# Varying a nanobody against a bacterial ribonuclease P protein

Target, the protein component of bacterial ribonuclease P: MKKFALEKQQRIKREAEFKKIMEKGKSYADKYLVVYVLEKSSQINPLTSSSKEVTQEGESRLPRMGLSVSRRIGKAVIRNRIKRWMREVFRLHQSRLKDRMEIILIARSSAKELVDYFEMEKRILHLWGKARIVRN

Starting nanobody, numbered sequentially rather than by an antibody scheme: QVKLQESGGGLVQPGESLTLSCAVSVRSLSIFLVGWYRQAPGKQREMVASIINNGNTEYLDSVKGRFTVSRDNTKNTVKLQMNSLKPEDTAIYYCNANFVSARGSTEYWGQGTQVTVSS

Structure prediction before any mutation:
């Protein structure tokens, strides 16, 4: 079963999307991380508003996540490890998130102090709780 | 490429106020995380205040209620109002701007401005 799979459309990678979410979303931070959250409206896309299904439009109810890691954390091996932890937390816990959430997760330079996946998980889940984007 | 220039530091007496200012040479500050850090002699650099694009702020506990951070995205400036200054606030204060993109985030730092609160 692939209920923890991360669909390609769930990744936020375009700079314009980052800018929109950072400008319009709400933000929460701790020493290690910053999170921006924006609830995507369920309005119909003008280009495909007729009988087209949501999945063709990318108007999925699935949460979406983009990430950014400080270059001051270290070399690529260290940054890629941090990115992997961040993606894995999202992949494993995304079912807890409310529908249509768009999330930018930013690892600050101090995130290099996090020593394993479980520390990263704790910090991310705490911030998601503060942002009130977790289902009850 | 990105330049940050702090101003407003100096020598003051306990209880006095200072305003630090930081000019950020960018086209748009809206995609930057901005804030102030400080480093006292022999100590690690610590975050003092940060301000996110929608106006949310975070403060070091020891400065809450005394310091106020603000940003002006149209003038690309960040300010730190420091009231009721104490000798333990003595440090070099650094402006920080963190450029966020899908490919990563890059931190930029100013040269720092000295704040000295005499004992």

All structures and binding effects here were computed, not measured, and may be mistaken.

## 1. Positions 54 and 99

The first variant, with leucine in place of the binder's Asn54 and arginine in place of Phe99, far outperformed the starting design in silico and became the incumbent. In CDR3, Phe99 had made no lasting contact, whereas arginine formed a salt bridge with the target's Glu15. In CDR2, leucine gave up a hydrogen bond to the target's Ser27 and found no replacement. The charge pair was the likelier source of the gain, though neither mutation was tested alone.

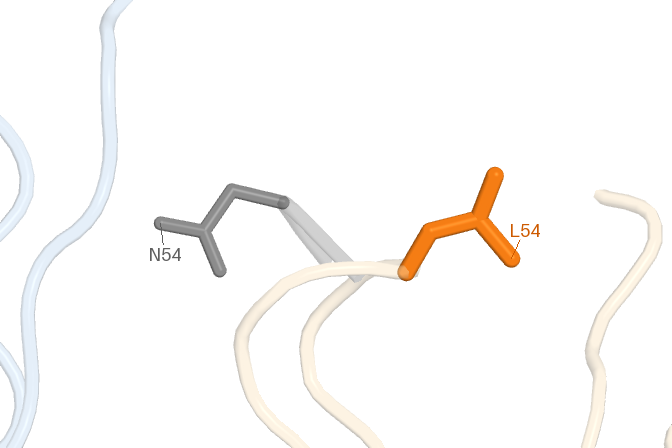
Leucine (orange) in place of Asn54 (gray, old binder overlaid on the new pose), with no target residue (blue in close-ups) near enough to draw. Each close-up shows one of several predicted models, with close polar atoms joined by dashes; the text counts only contacts that most of the models share.

## 2. Position 33

Arginine in place of the binder's Leu33 ranked lower and was dropped. This CDR1 leucine had only grazed the target's Tyr36 and Ile106. Arginine brought a positive charge near the target's Arg108, so repulsion may have contributed.

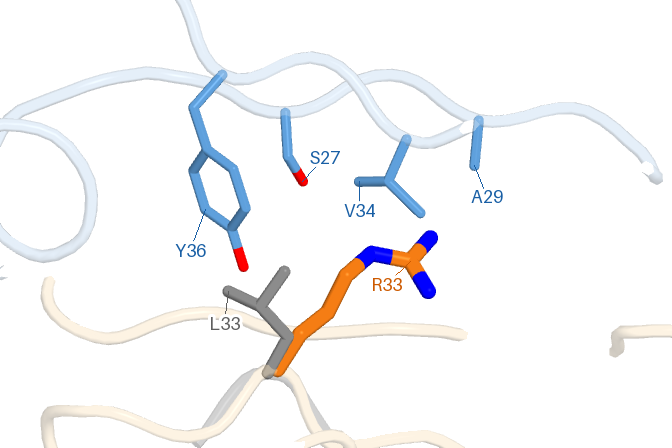
Arginine in place of Leu33, old binder overlaid on the new pose, with the target's Ser27, Ala29, Val34 and Tyr36.

## 3. Position 56

With threonine in place of the binder's Asn56, predicted affinity was higher, and this variant became the incumbent. Both residues hydrogen-bonded to the side chain and backbone of the target's Ser27, so local contacts did not explain the gain. Elsewhere, some contacts lapsed, but the binder's Leu33 and Ile52 engaged the target's Tyr36 more closely. The shorter, branched threonine may have seated CDR2 better against the target's strands.

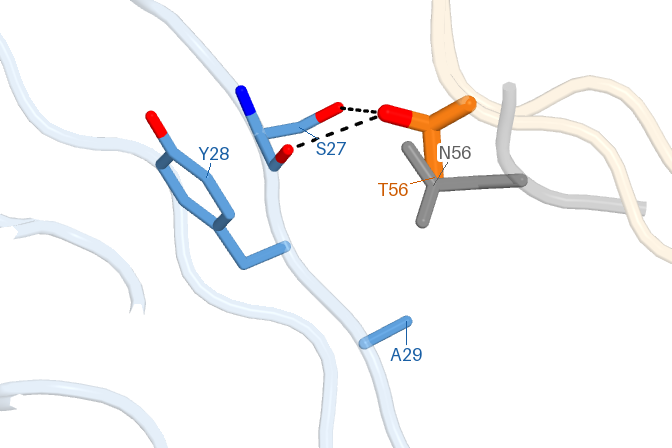
Threonine in place of Asn56, with the target's Ser27, Tyr28 and Ala29.

## 4. Positions 56 and 98

Asparagine in place of the binder's Thr56, together with aspartate in place of Asn98, gave a much poorer predicted binder, which was discarded. Position 56 lost its bond to the backbone of the target's Ser27, and the binder's Ser105 lost its backbone bonds to the target's Val69 and Arg71. Asp98 only brushed the target's Ser70 and Arg72, forming no salt bridge. Undoing the previous mutation probably explained part of the drop.

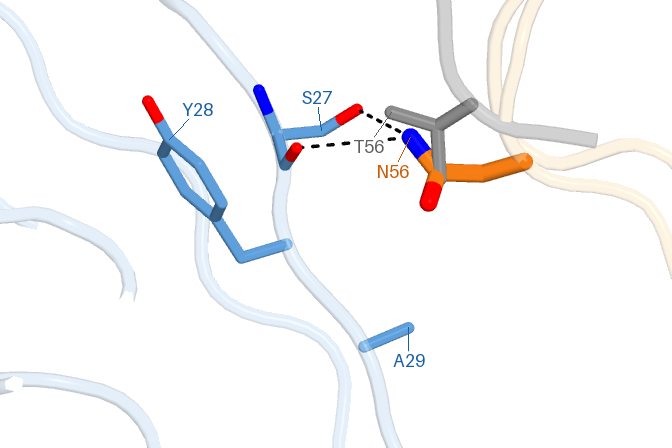
Asparagine in place of Thr56, with the target's Ser27, Tyr28 and Ala29.

## 5. Position 33

Arginine in place of the binder's Leu33, now alongside Thr56, was expected to reduce affinity sharply and was not kept. Leucine had rested against the target's Tyr36 and Ile106. Arginine touched the target's Val34 and Tyr36 and bonded to Ser27, but the binder shifted and its Ser30 left the target's Glu23. A long cation without an acidic partner apparently fitted this largely hydrophobic patch poorly.

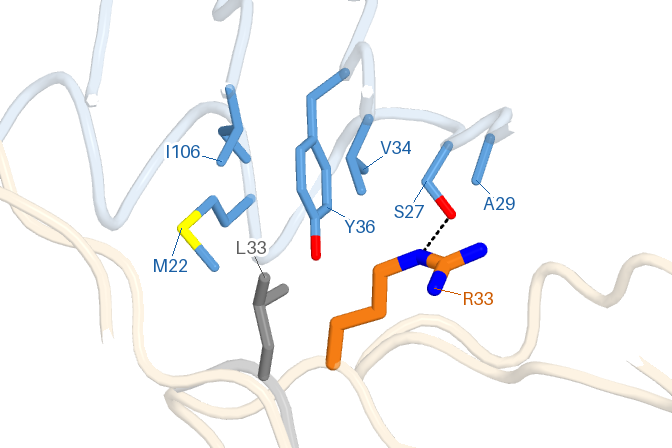
Arginine in place of Leu33, with target residues including Ser27, Val34, Tyr36 and Ile106.

## 6. Positions 52, 53 and 101

A variant with leucine in place of the binder's Ile52, aspartate in place of Asn53 and leucine in place of Ser101 underperformed the incumbent in silico. Leu52 still touched the target's Val34 and Tyr36 but lost the backbone bond to Tyr36. Asp53 added a bond to that tyrosine, and Leu101 reached the target's Glu15. Extra contacts had not helped, and no single mutation could be blamed.

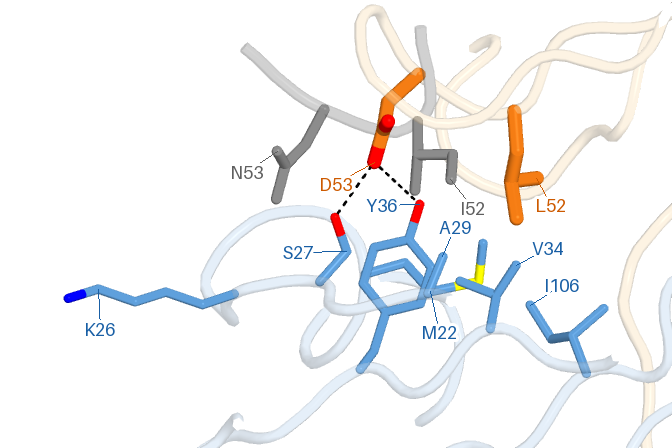
Leucine in place of Ile52 and aspartate in place of Asn53, with target residues including Ser27, Val34 and Tyr36.

## 7. Positions 105 and 106

Predicted affinity was lower with aspartate in place of the binder's Ser105 and valine in place of Thr106, so the incumbent stayed. Ser105 had paired its backbone with those of the target's Val69 and Arg71. Aspartate bonded to the target's Ser70 and Arg71 but lost Val69, perhaps disturbing the fit along this loop. Position 106 remained marginal.

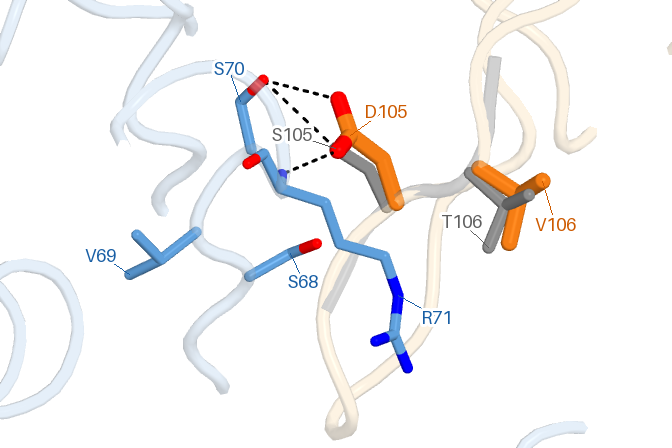
Aspartate in place of Ser105 and valine in place of Thr106, with the target's Ser68, Val69, Ser70 and Arg71.

## 8. Positions 33, 52 and 98

Arginine in place of the binder's Leu33, tyrosine in place of Ile52 and aspartate in place of Asn98 together ranked higher, and all three were carried forward. Where Asn98 had been idle, Asp98 hydrogen-bonded to the target's Ser70 and formed a salt bridge with its Arg72. Arg33 left the hydrophobic patch to lie against that same arginine, while Tyr52 covered the target's Val34 and Ile106. The binder's Leu54 now met the target's Lys26 and Ser27, although Thr56 and Ser105 lost some backbone bonding.

Arg33 and Asp98 had each appeared in lower-ranked variants, so context evidently mattered. Plausibly, tyrosine took over leucine's hydrophobic role while aspartate offset the repulsion between the arginines.

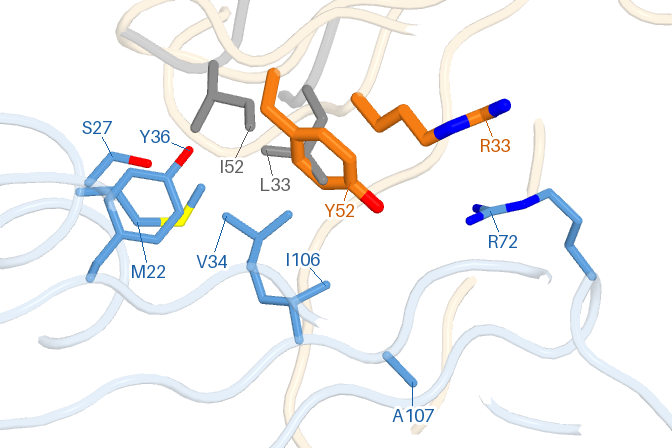
Tyrosine in place of Ile52 and arginine in place of Leu33, with target residues including Val34, Tyr36, Arg72 and Ile106.

## 9. Positions 28, 30 and 33

Threonine in place of the binder's Ser28, tyrosine in place of Ser30 and lysine in place of Arg33 ranked far below the incumbent. Both CDR1 serines had hydrogen-bonded to the target's Glu23, and neither replacement did. Lys33 also fell away from the target's Arg72. Small hydroxyl donors seemed to suit Glu23, though the three effects could not be separated.

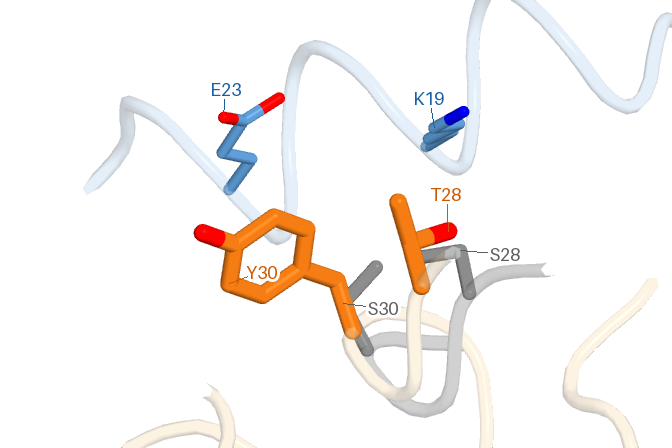
Tyrosine in place of Ser30 and threonine in place of Ser28, with the target's Lys19 and Glu23.

## 10. Positions 28 and 54

The variant with threonine in place of the binder's Ser28 and asparagine in place of Leu54 was a poorer predicted binder and was set aside. Thr28 again missed the bond to the target's Glu23. Asn54 bonded to the target's Ser27 and Tyr36 but lost leucine's contact with Lys26, whose long hydrocarbon stem can suit a nonpolar neighbor.

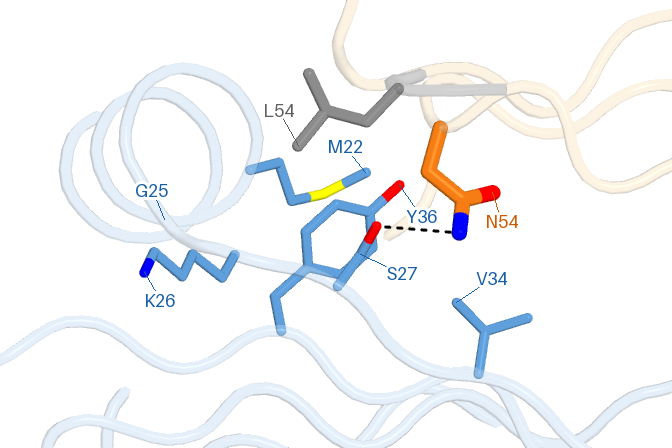
Asparagine in place of Leu54, with target residues including Lys26, Ser27 and Tyr36.

## 11. Positions 98 and 101

Glutamate in place of the binder's Asp98, with glycine in place of Ser101, underperformed in silico and was rejected. Glu98 kept the bond to the target's Ser70 but not the salt bridge to Arg72, which paired with the binder's Glu107 instead. Gly101 preserved the backbone bond to the target's Ser68. The longer acid may have been misplaced, or glycine may have loosened CDR3.

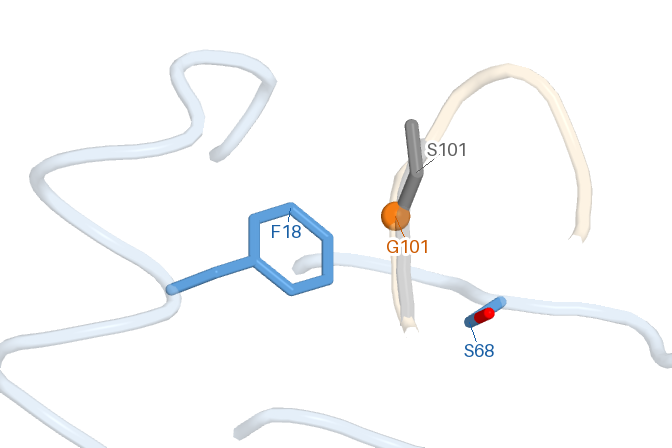
Glycine in place of Ser101, with the target's Phe18 and Ser68.

## 12. Positions 54, 58 and 105

Isoleucine in place of the binder's Leu54, proline in place of Glu58 and alanine in place of Ser105 were expected to reduce affinity greatly, leaving the incumbent unchanged. Proline removed a salt bridge to the target's Arg108, and alanine lacked the hydroxyl for bonding to its Ser70 and Arg71. The binder moved, and Ile54 only skimmed the target from Glu23 to Lys26. Several anchors had weakened at once.

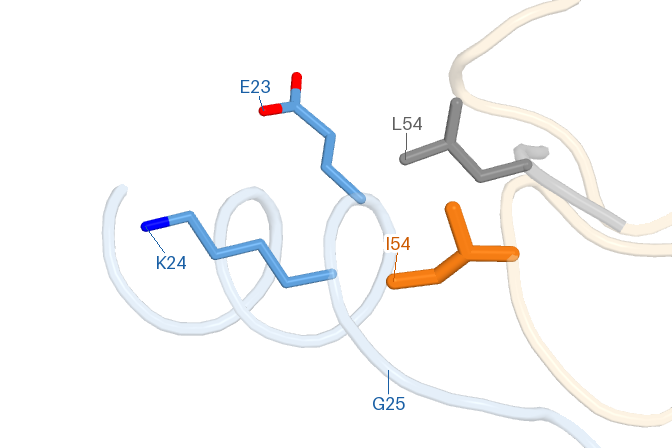
Isoleucine in place of Leu54, old binder overlaid on the new pose, with the target's Glu23, Lys24 and Gly25.

## 13. Positions 30, 54 and 105

With alanine in place of the binder's Ser30 and phenylalanine in place of both Leu54 and Ser105, predicted affinity was far lower, and the variant was abandoned. The binder docked differently, with neither Ala30 nor Phe54 holding the target. Phe105 traded serine's bonds for contacts with the target's Ser68, Ser70, Ile106 and Arg108. The bulky rings may not have fitted the earlier arrangement.

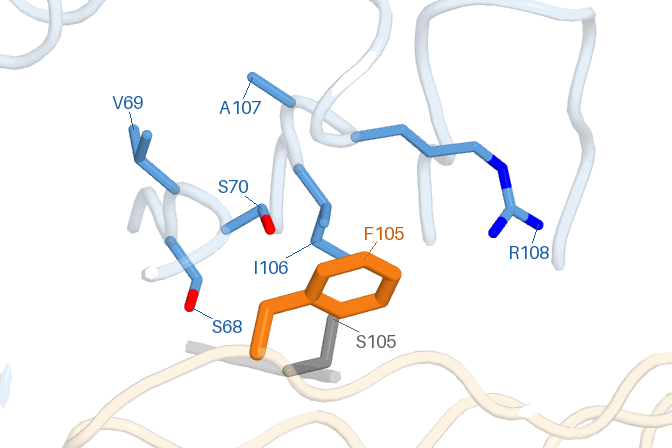
Phenylalanine in place of Ser105, old binder overlaid on the new pose, with target residues including Ser68, Ser70, Ile106 and Arg108.

## 14. Positions 52, 100 and 101

Phenylalanine in place of the binder's Tyr52, proline in place of Val100 and asparagine in place of Ser101 ranked much lower, so the incumbent stood. Phe52 kept tyrosine's contacts, which cast suspicion on CDR3. There, Pro100 lost valine's contact with the target's Phe18, and Asn101 lost the backbone bond to its Ser68. Proline's rigid ring may have reshaped the loop. The binder's Ser30 also left the target's Glu23.

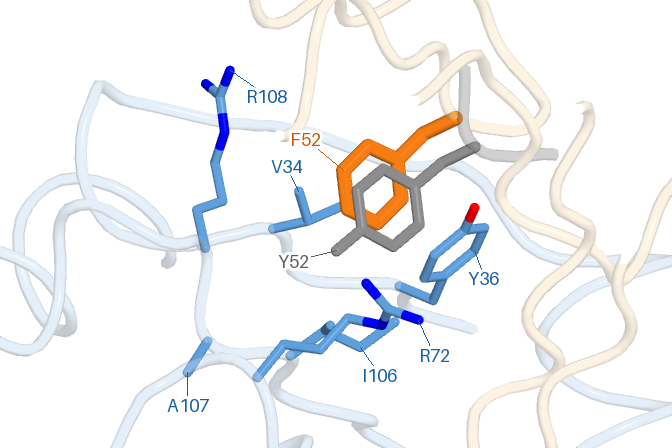
Phenylalanine in place of Tyr52, with target residues including Val34, Tyr36 and Ile106.

## 15. Positions 101, 102 and 105

A variant with threonine in place of both the binder's Ser101 and Ser105, plus lysine in place of Ala102, underperformed badly in silico and was not retained. Positions 101 and 102 kept their contacts, though Lys102 set a positive charge beside the target's Lys13. Thr105 lost serine's hydrogen bonds, and the binder's Asp98 lost its bond to the target's Ser70. Even an added methyl may have crowded this loop.

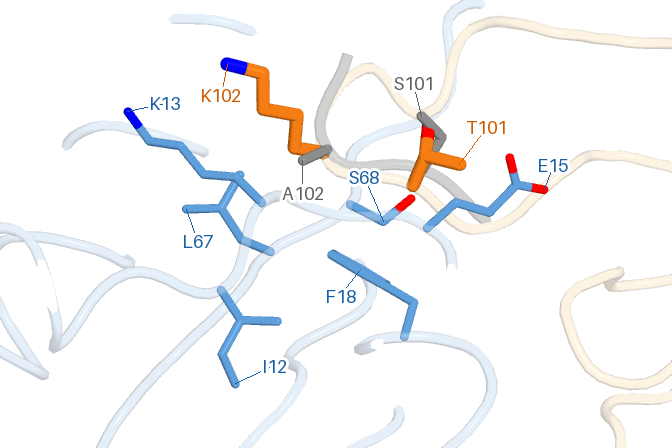
Lysine in place of Ala102 and threonine in place of Ser101, with target residues including Lys13, Phe18 and Ser68.

## 16. Position 101

Lysine in place of the binder's Ser101 made a poorer predicted binder and was not adopted. The backbone bond to the target's Ser68 survived, and only the distant contact between the binder's Ser28 and the target's Lys19 disappeared. The contacts thus explained little, although added positive charge may have been unwelcome on so basic a target.

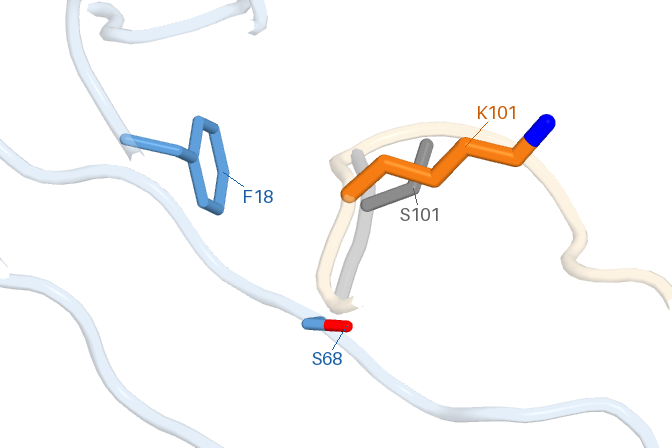
Lysine in place of Ser101, with the target's Phe18 and Ser68.

## What this target wants from a binder

Variant 8 was the best overall, ranking far above the start with a confidently predicted interface. It carried Arg33, Tyr52, Leu54, Thr56, Asp98 and Arg99.

Final sequence: QVKLQESGGGLVQPGESLTLSCAVSVRSLSIFRVGWYRQAPGKQREMVASIYNLGTTEYLDSVKGRFTVSRDNTKNTVKLQMNSLKPEDTAIYYCNADRVSARGSTEYWGQGTQVTVSS

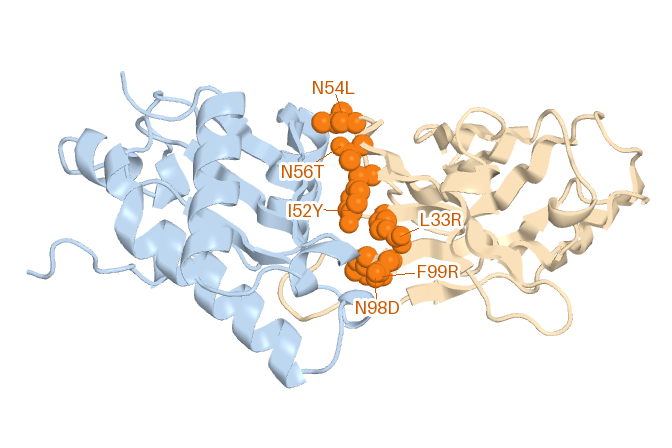
The final complex, with the target pale blue, the binder pale orange and side chains that differ from the start as orange spheres.

The predictions favored well-placed opposite charges: the binder's Arg99 at the target's Glu15, Asp98 at its Arg72 and Glu58 at its Arg108. They also favored hydrophobic cover, with the binder's Val100 on the target's Phe18, Met22 and Ile106, an aromatic residue at 52 on Val34 and Ile106, and Leu54 along Lys26, Ser27 and Tyr36. Threonine was preferred to asparagine at binder position 56.

Small residues suited the remaining sites: the binder's Ser28 and Ser30 at the target's Glu23, Ser101 and Ser105 along its Ser68 to Arg71, and Ala102 by its Lys13 and Phe18. Most of these preferences came from combined mutations and remain tentative. On that evidence, the predictions argued against enlarging or removing those serines, placing proline at binder positions 58 or 100, and adding positive charge without an acidic partner. Arginine at 33 was favored only alongside Tyr52 and Asp98.